Scientist: What surface does the binder cover on this target, a blue (type 1) copper domain-containing protein from Alphaproteobacteria?

Colleague: A patch made mostly of loops, with some helix and a little strand. All the structures and outcomes here are computed, and none comes from a binding measurement.

Scientist: The target is: MKPSRRQTLFLMGATAAAGLTAGPALAGSKTIVQVSMWDRGTDAMSSFDMTKPIMLGTKGVAYKDSAPMGFTANKYVIPSGQVEFVVTNTSSVMEHEMLVIPIKDVTRPLPYNKDEARLDEDAAGSLGEVSETEPGGTGRVTLSLKPGTYMLTCNIAGHYAMGMWTLITVI

The starting binder, a nanobody numbered sequentially along its chain, is: EVQLVESGGGLVQAGGSLRLSCAASGSTIKGLTVGWYRQAPGKQRVVVASIFSKGRTYYSNSVKGRFTISRDNAKNTVYLQMNSLKPEDTAVYYCWLFSGLGGFYWGQGTQVTVSS

Call the best design so far the incumbent. How does a mutant with Ser50Ala in CDR2 and Gly100Leu, Leu101Phe and Phe104Met in CDR3 change binding?

Colleague: It is predicted to erode binding. Neither the start nor the mutant settles into a reliable pose, so contacts cannot say why.

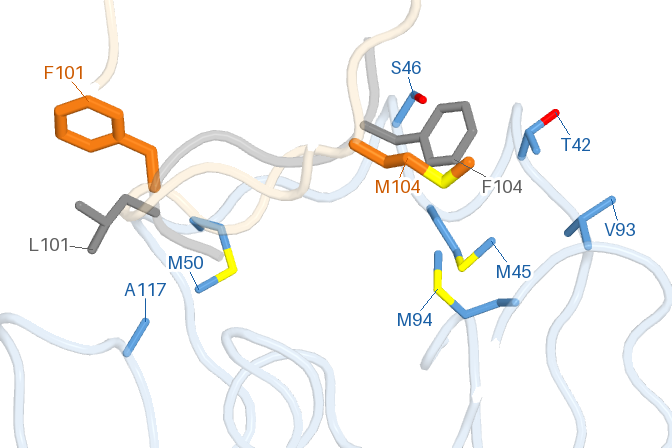
Phe104Met and Leu101Phe near target Met45, Met94 and Ala117, with old side chains gray, new ones orange and target residues blue. In every panel, a dashed line is a polar contact in that particular model; only those that persist from model to model count as bonds in the text.

Scientist: What happens to binding with Arg56Pro, in CDR2?

Colleague: It likely goes down. Proline removes a positive charge and constrains the backbone, but without a dependable pose, neither can be blamed.

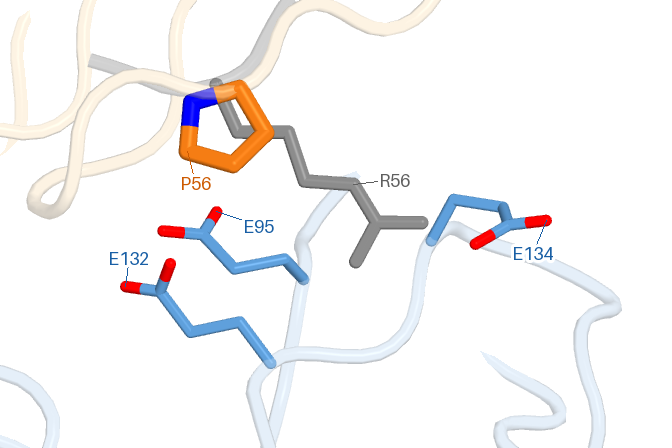
Arg56Pro with target Glu95, Glu132 and Glu134.

Scientist: Is it a better or worse binder after Phe52Leu and Ser53Asn in CDR2, plus Leu101Met and Gly103Asn in CDR3?

Colleague: Worse, by prediction. Its placement remains uncertain, and the four mutations cannot be separated.

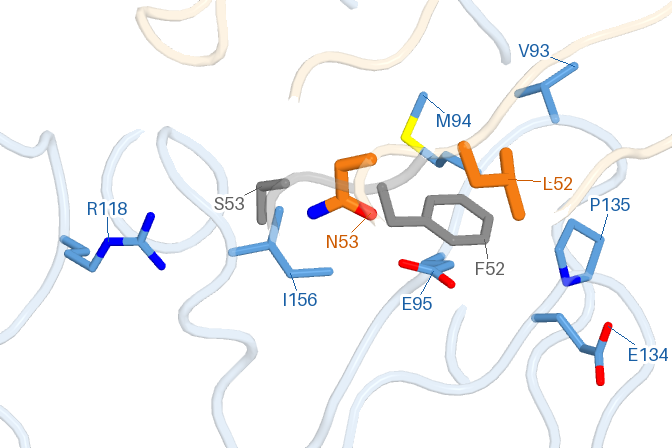
Phe52Leu and Ser53Asn near target Met94, Glu95 and Pro135.

Scientist: Evaluate the effect on affinity of Arg56Lys, Tyr58Asn, Gly100Tyr and Phe104His together.

Colleague: Predicted affinity decreases. CDR2 keeps its charge but loses a ring, and CDR3 gains one, yet no trustworthy interface emerges to explain the result.

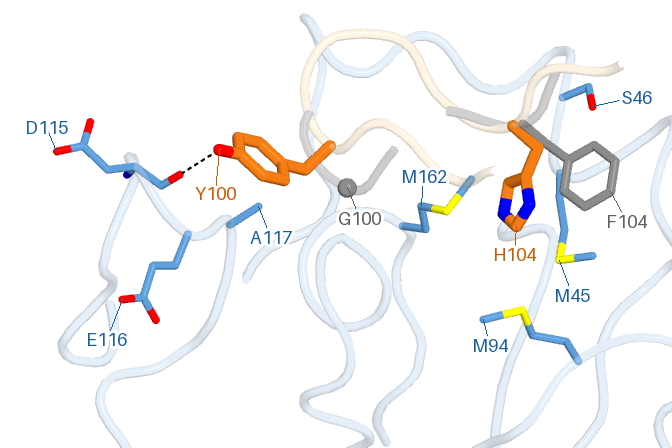
Phe104His and Gly100Tyr near target Met45, Ser46 and Ala117.

Scientist: Briefly, how does Tyr58Ile in CDR2 change binding?

Colleague: It erodes predicted binding. A branched aliphatic side chain replaces an aromatic one, with the pose still unresolved. The start remains the incumbent.

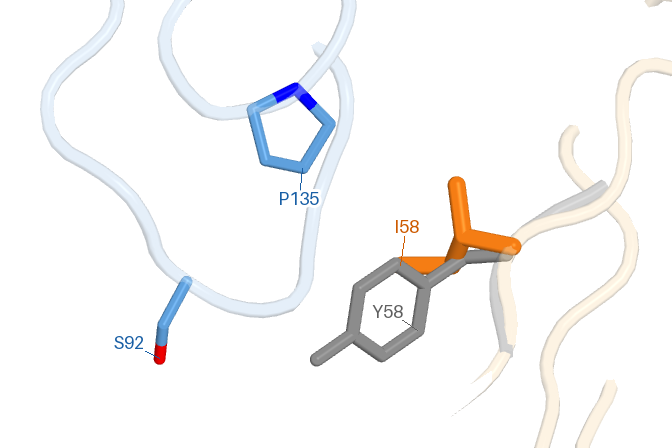
Tyr58Ile with target Ser92 and Pro135, the old binder laid onto the new pose.

Scientist: What happens in the Thr33Asp mutant, in CDR1?

Colleague: Binding likely goes up, making this the incumbent. A credible pose now appears, with binder Phe52 and Phe98 both resting against target Met94. Asp33 itself only grazes that methionine, so its contact hardly explains the gain. It may act indirectly, by influencing the neighbouring binder loops.

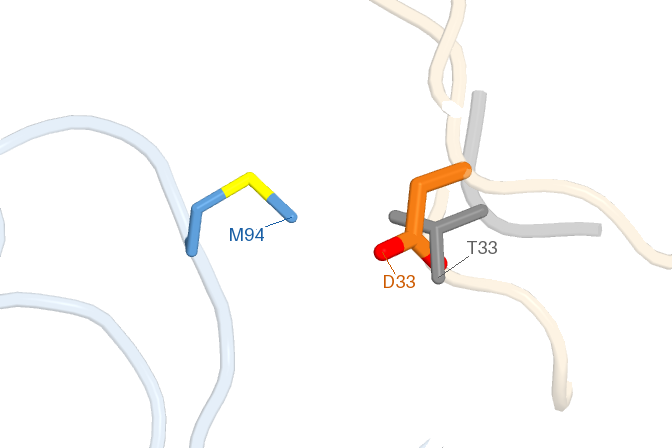
Thr33Asp with target Met94.

Scientist: Does it bind better or worse than the incumbent after Phe52Leu, Tyr58Arg, Phe98Ile and Leu101Ile?

Colleague: Far worse, in the prediction, and the pose becomes unreliable. In the incumbent's CDR2, Phe52 lies against target Met94, Glu95 and Pro135, and Tyr58 against Glu134 and Pro135. In CDR3, Phe98 nestles among target Met69, Met94, His159 and Met162, while Leu101 meets Ala117. Flat rings suit flexible methionines, so losing both phenylalanines is a plausible cause, though no mutation is isolated.

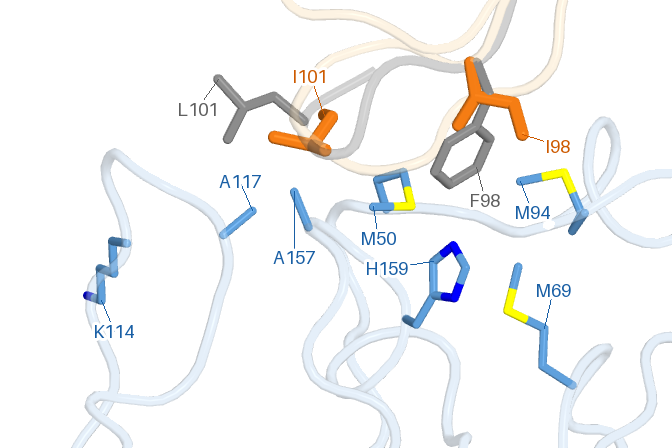
Phe98Ile and Leu101Ile near target Met69, Met94 and Ala117, the mutant laid onto the incumbent's pose.

Scientist: What is the effect of Arg56Ala on affinity?

Colleague: Computed affinity falls sharply, and the binder no longer has a clear placement. Its Arg56 forms a salt bridge with target Glu95 and a hydrogen bond to the backbone of Glu132, and alanine's methyl group can do neither. As a lone change, this suggests that the long, positive side chain anchors CDR2 on an acidic patch.

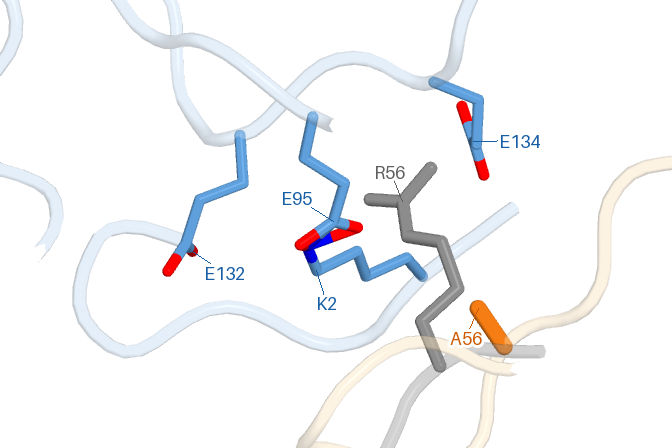
Arg56Ala with target Glu95, Glu132 and Glu134.

Scientist: How do Ile29Val, Lys54Ser, Tyr58Arg and Leu101His, spread over all three CDRs, change binding?

Colleague: They boost predicted binding, and all four carry forward. Like leucine, His101 sits against target Ala117, but its polar ring adds hydrogen bonds to the backbones of Lys114 and Asp115. Binder position 54 trades a salt bridge with target Glu132 for a hydrogen bond to Glu95, while still touching Glu132. Arg58 keeps tyrosine's contact with target Pro135 but not Glu134, which binder Arg56 now leans on. Position 29 has no lasting contact either way. The new hydrogen bonds may help, but the credit belongs to the group.

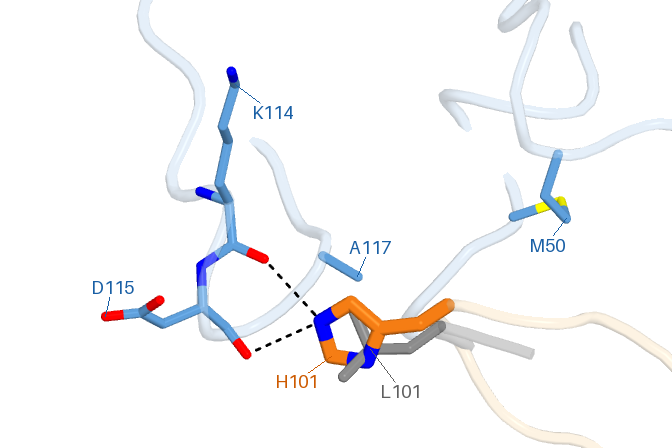
Leu101His with target Met50, Lys114, Asp115 and Ala117.

Scientist: What happens to binding with Gly100Pro, in CDR3?

Colleague: It likely rises, and the proline stays. Glycine only brushes target Met50, Ala117, Ala157 and Gly158, whereas proline sits firmly against Ala157. Its compact ring probably fits that small nonpolar spot while stiffening the loop. The gain comes despite binder Trp106 losing its packing against target Thr42.

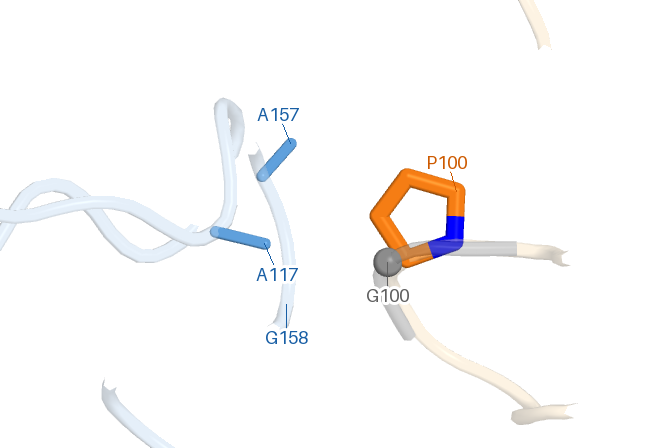
Gly100Pro with target Ala117, Ala157 and Gly158.

Scientist: Is it a better or worse binder after Phe104Ala, also in CDR3?

Colleague: It is predicted to bind better, and becomes the incumbent. Phenylalanine touches target Thr42, Met45, Ser46 and Val93, and alanine keeps only Met45 and Ser46. The interface rearranges, though: binder Tyr37 and Trp96 now reach target Thr42, and Asp33 settles against Met94. Meanwhile binder Arg45 loses a salt bridge to target Asp43, and binder Val47 and Trp96 leave target Val93. Perhaps the bulky ring keeps its neighbours from seating well.

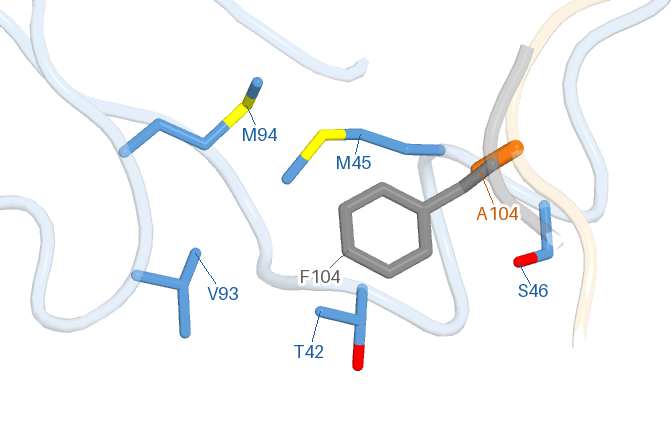
Phe104Ala with target Thr42, Met45, Ser46 and Val93.

Scientist: Evaluate the effect of Pro100Asp on affinity.

Colleague: Predicted affinity drops steeply. Proline's packing on target Ala157 gives way to glancing contacts with Asp115, Glu116, Ala117 and Ala157. Next door, binder His101 loses both its hold on Ala117 and its hydrogen bond to the Asp115 backbone. New hydrogen bonds from binder Ser54 to target Glu95 and binder Trp96 to target Ser46 do not compensate. The loop probably misses proline's shape, and a carboxylate beside two acidic residues may add repulsion.

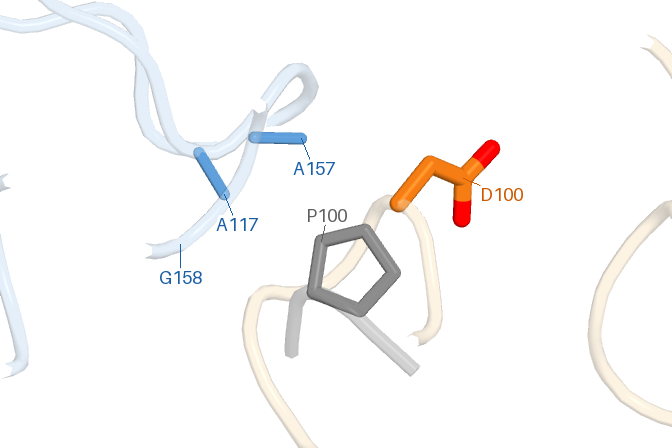
Pro100Asp with target Ala117, Ala157 and Gly158.

Scientist: How does Leu32Lys, in CDR1, change binding?

Colleague: It leaves predicted binding about as it is, so the incumbent stands. Neither side chain consistently touches the target, which may be why the added charge matters little.

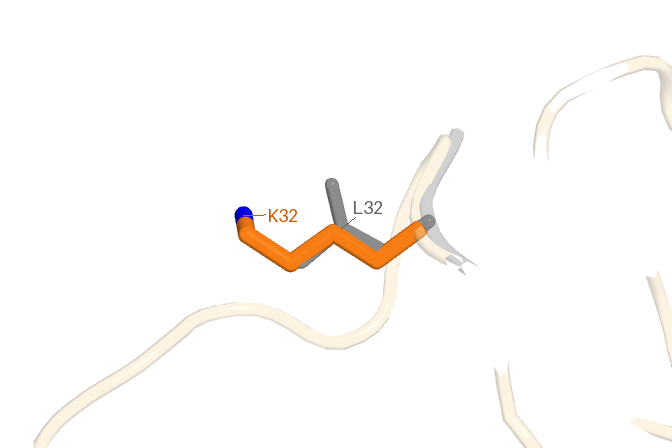
Leu32Lys, with no target residue close enough to draw.

Scientist: What happens when Leu32Lys comes with Gly55Pro in CDR2 and Ser99Asp and Gly102Leu in CDR3?

Colleague: Binding likely goes up, and all four are kept. Positions 32, 55 and 99 make no stable target contact before or after, and Leu102 skims target Met50 just as glycine does. What is new is a backbone hydrogen bond from binder Ala104 to target Ser46. Replacing two glycines may steady the loops, but that is an inference. Leu32Lys does little alone, and the others are not tested separately.

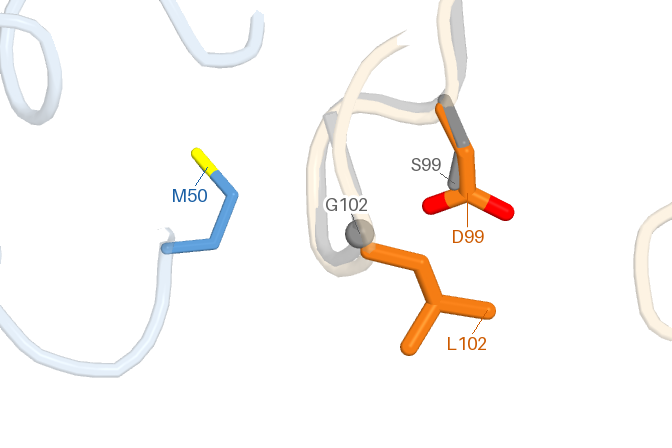
Gly102Leu and Ser99Asp with target Met50.

Scientist: Does it bind better or worse than the incumbent after Phe52Tyr, Arg56His, Phe98His and Pro100Met?

Colleague: It is expected to bind far worse, with no convincing pose left. The incumbent has Phe52 on target Met94, Glu95 and Pro135, Arg56 in salt bridges with Glu95 and Glu134, Phe98 on Met69, Gly158, His159 and Met162, and Pro100 on Ala157. Histidine is shorter than arginine and mostly uncharged, and it is more polar than phenylalanine. Tyrosine adds a hydroxyl, and methionine lacks proline's rigidity. Any of these could contribute.

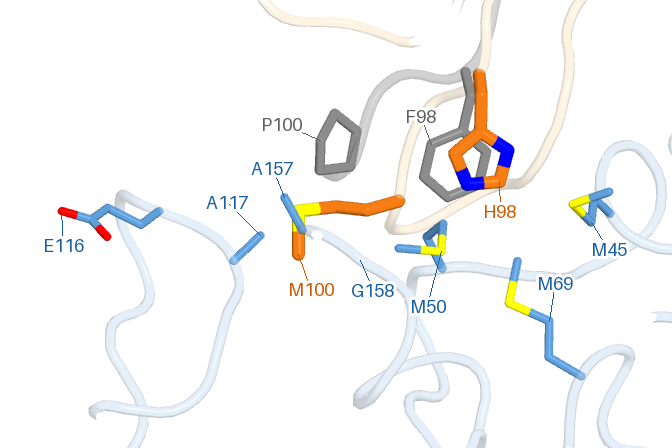
Phe98His and Pro100Met near target Met45, Met69 and Ala157, the mutant laid onto the incumbent's pose.

Scientist: What does Tyr105Lys, in CDR3, do to affinity?

Colleague: It has no discernible effect on predicted affinity, and is not kept. Both side chains make only faint contact with target Ser46. Binder Ala104 loses its backbone hydrogen bond to that serine, which suggests the bond is not decisive by itself.

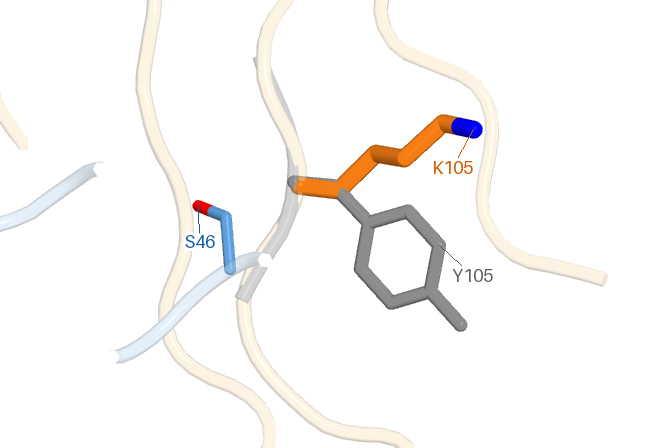
Tyr105Lys with target Ser46.

Scientist: How does Pro100Ile change binding?

Colleague: It erodes predicted binding severely. Isoleucine lies against target Lys114 and Ala117 instead of Ala157, and the pose shifts. Binder Phe98 comes off target Met69 and His159, and binder His101 loses its hydrogen bond to the Lys114 backbone. Since glycine, aspartate and isoleucine all trail proline here, its shape and backbone constraint probably matter more than hydrophobicity alone.

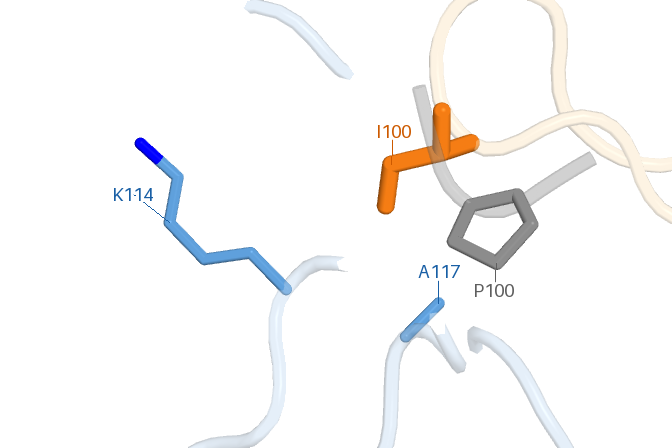
Pro100Ile with target Lys114 and Ala117, the old binder laid onto the new pose.

Scientist: Which design comes out best overall?

Colleague: The one that adds Leu32Lys, Gly55Pro, Ser99Asp and Gly102Leu to the earlier Thr33Asp, Ile29Val, Lys54Ser, Tyr58Arg, Leu101His, Gly100Pro and Phe104Ala. It has a confidently modelled interface and is predicted to bind far better than the start.

Its sequence is: EVQLVESGGGLVQAGGSLRLSCAASGSTVKGKDVGWYRQAPGKQRVVVASIFSSPRTRYSNSVKGRFTISRDNAKNTVYLQMNSLKPEDTAVYYCWLFDPHLGAYWGQGTQVTVSS

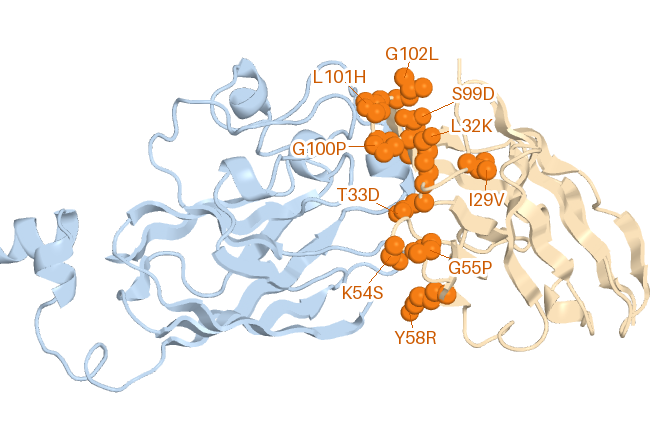
The whole final complex, with the target pale blue, the binder pale orange and side chains that differ from the start as orange spheres.

Scientist: So what does this target want from a binder?

Colleague: The predictions favor aromatic rings on its methionine-rich surface: binder Phe52 on target Met94 and Pro135, Phe98 on Met69, His159 and Met162, and Trp96 on Thr42, Met45 and Met94. Framework Tyr37 and Trp106 also meet target Thr42. That evidence comes from contacts and combined mutations.

Single mutations support binder Asp33 beside target Met94, Arg56 at the acidic Glu95 and Glu134, a rigid Pro100 against Ala157, and a small Ala104 by Met45 and Ser46. Hydrogen bonding from binder Ser54 to target Glu95, and from His101 to the Lys114 and Asp115 backbones, also looks suitable, though neither is isolated.

The predictions disfavor stripping the arginine from binder position 56, putting aspartate or isoleucine at 100, keeping a bulky phenylalanine at 104, and replacing several core contacts at once. Lysine alone at 32 or 105, where the binder hardly meets the target, offers no predicted gain.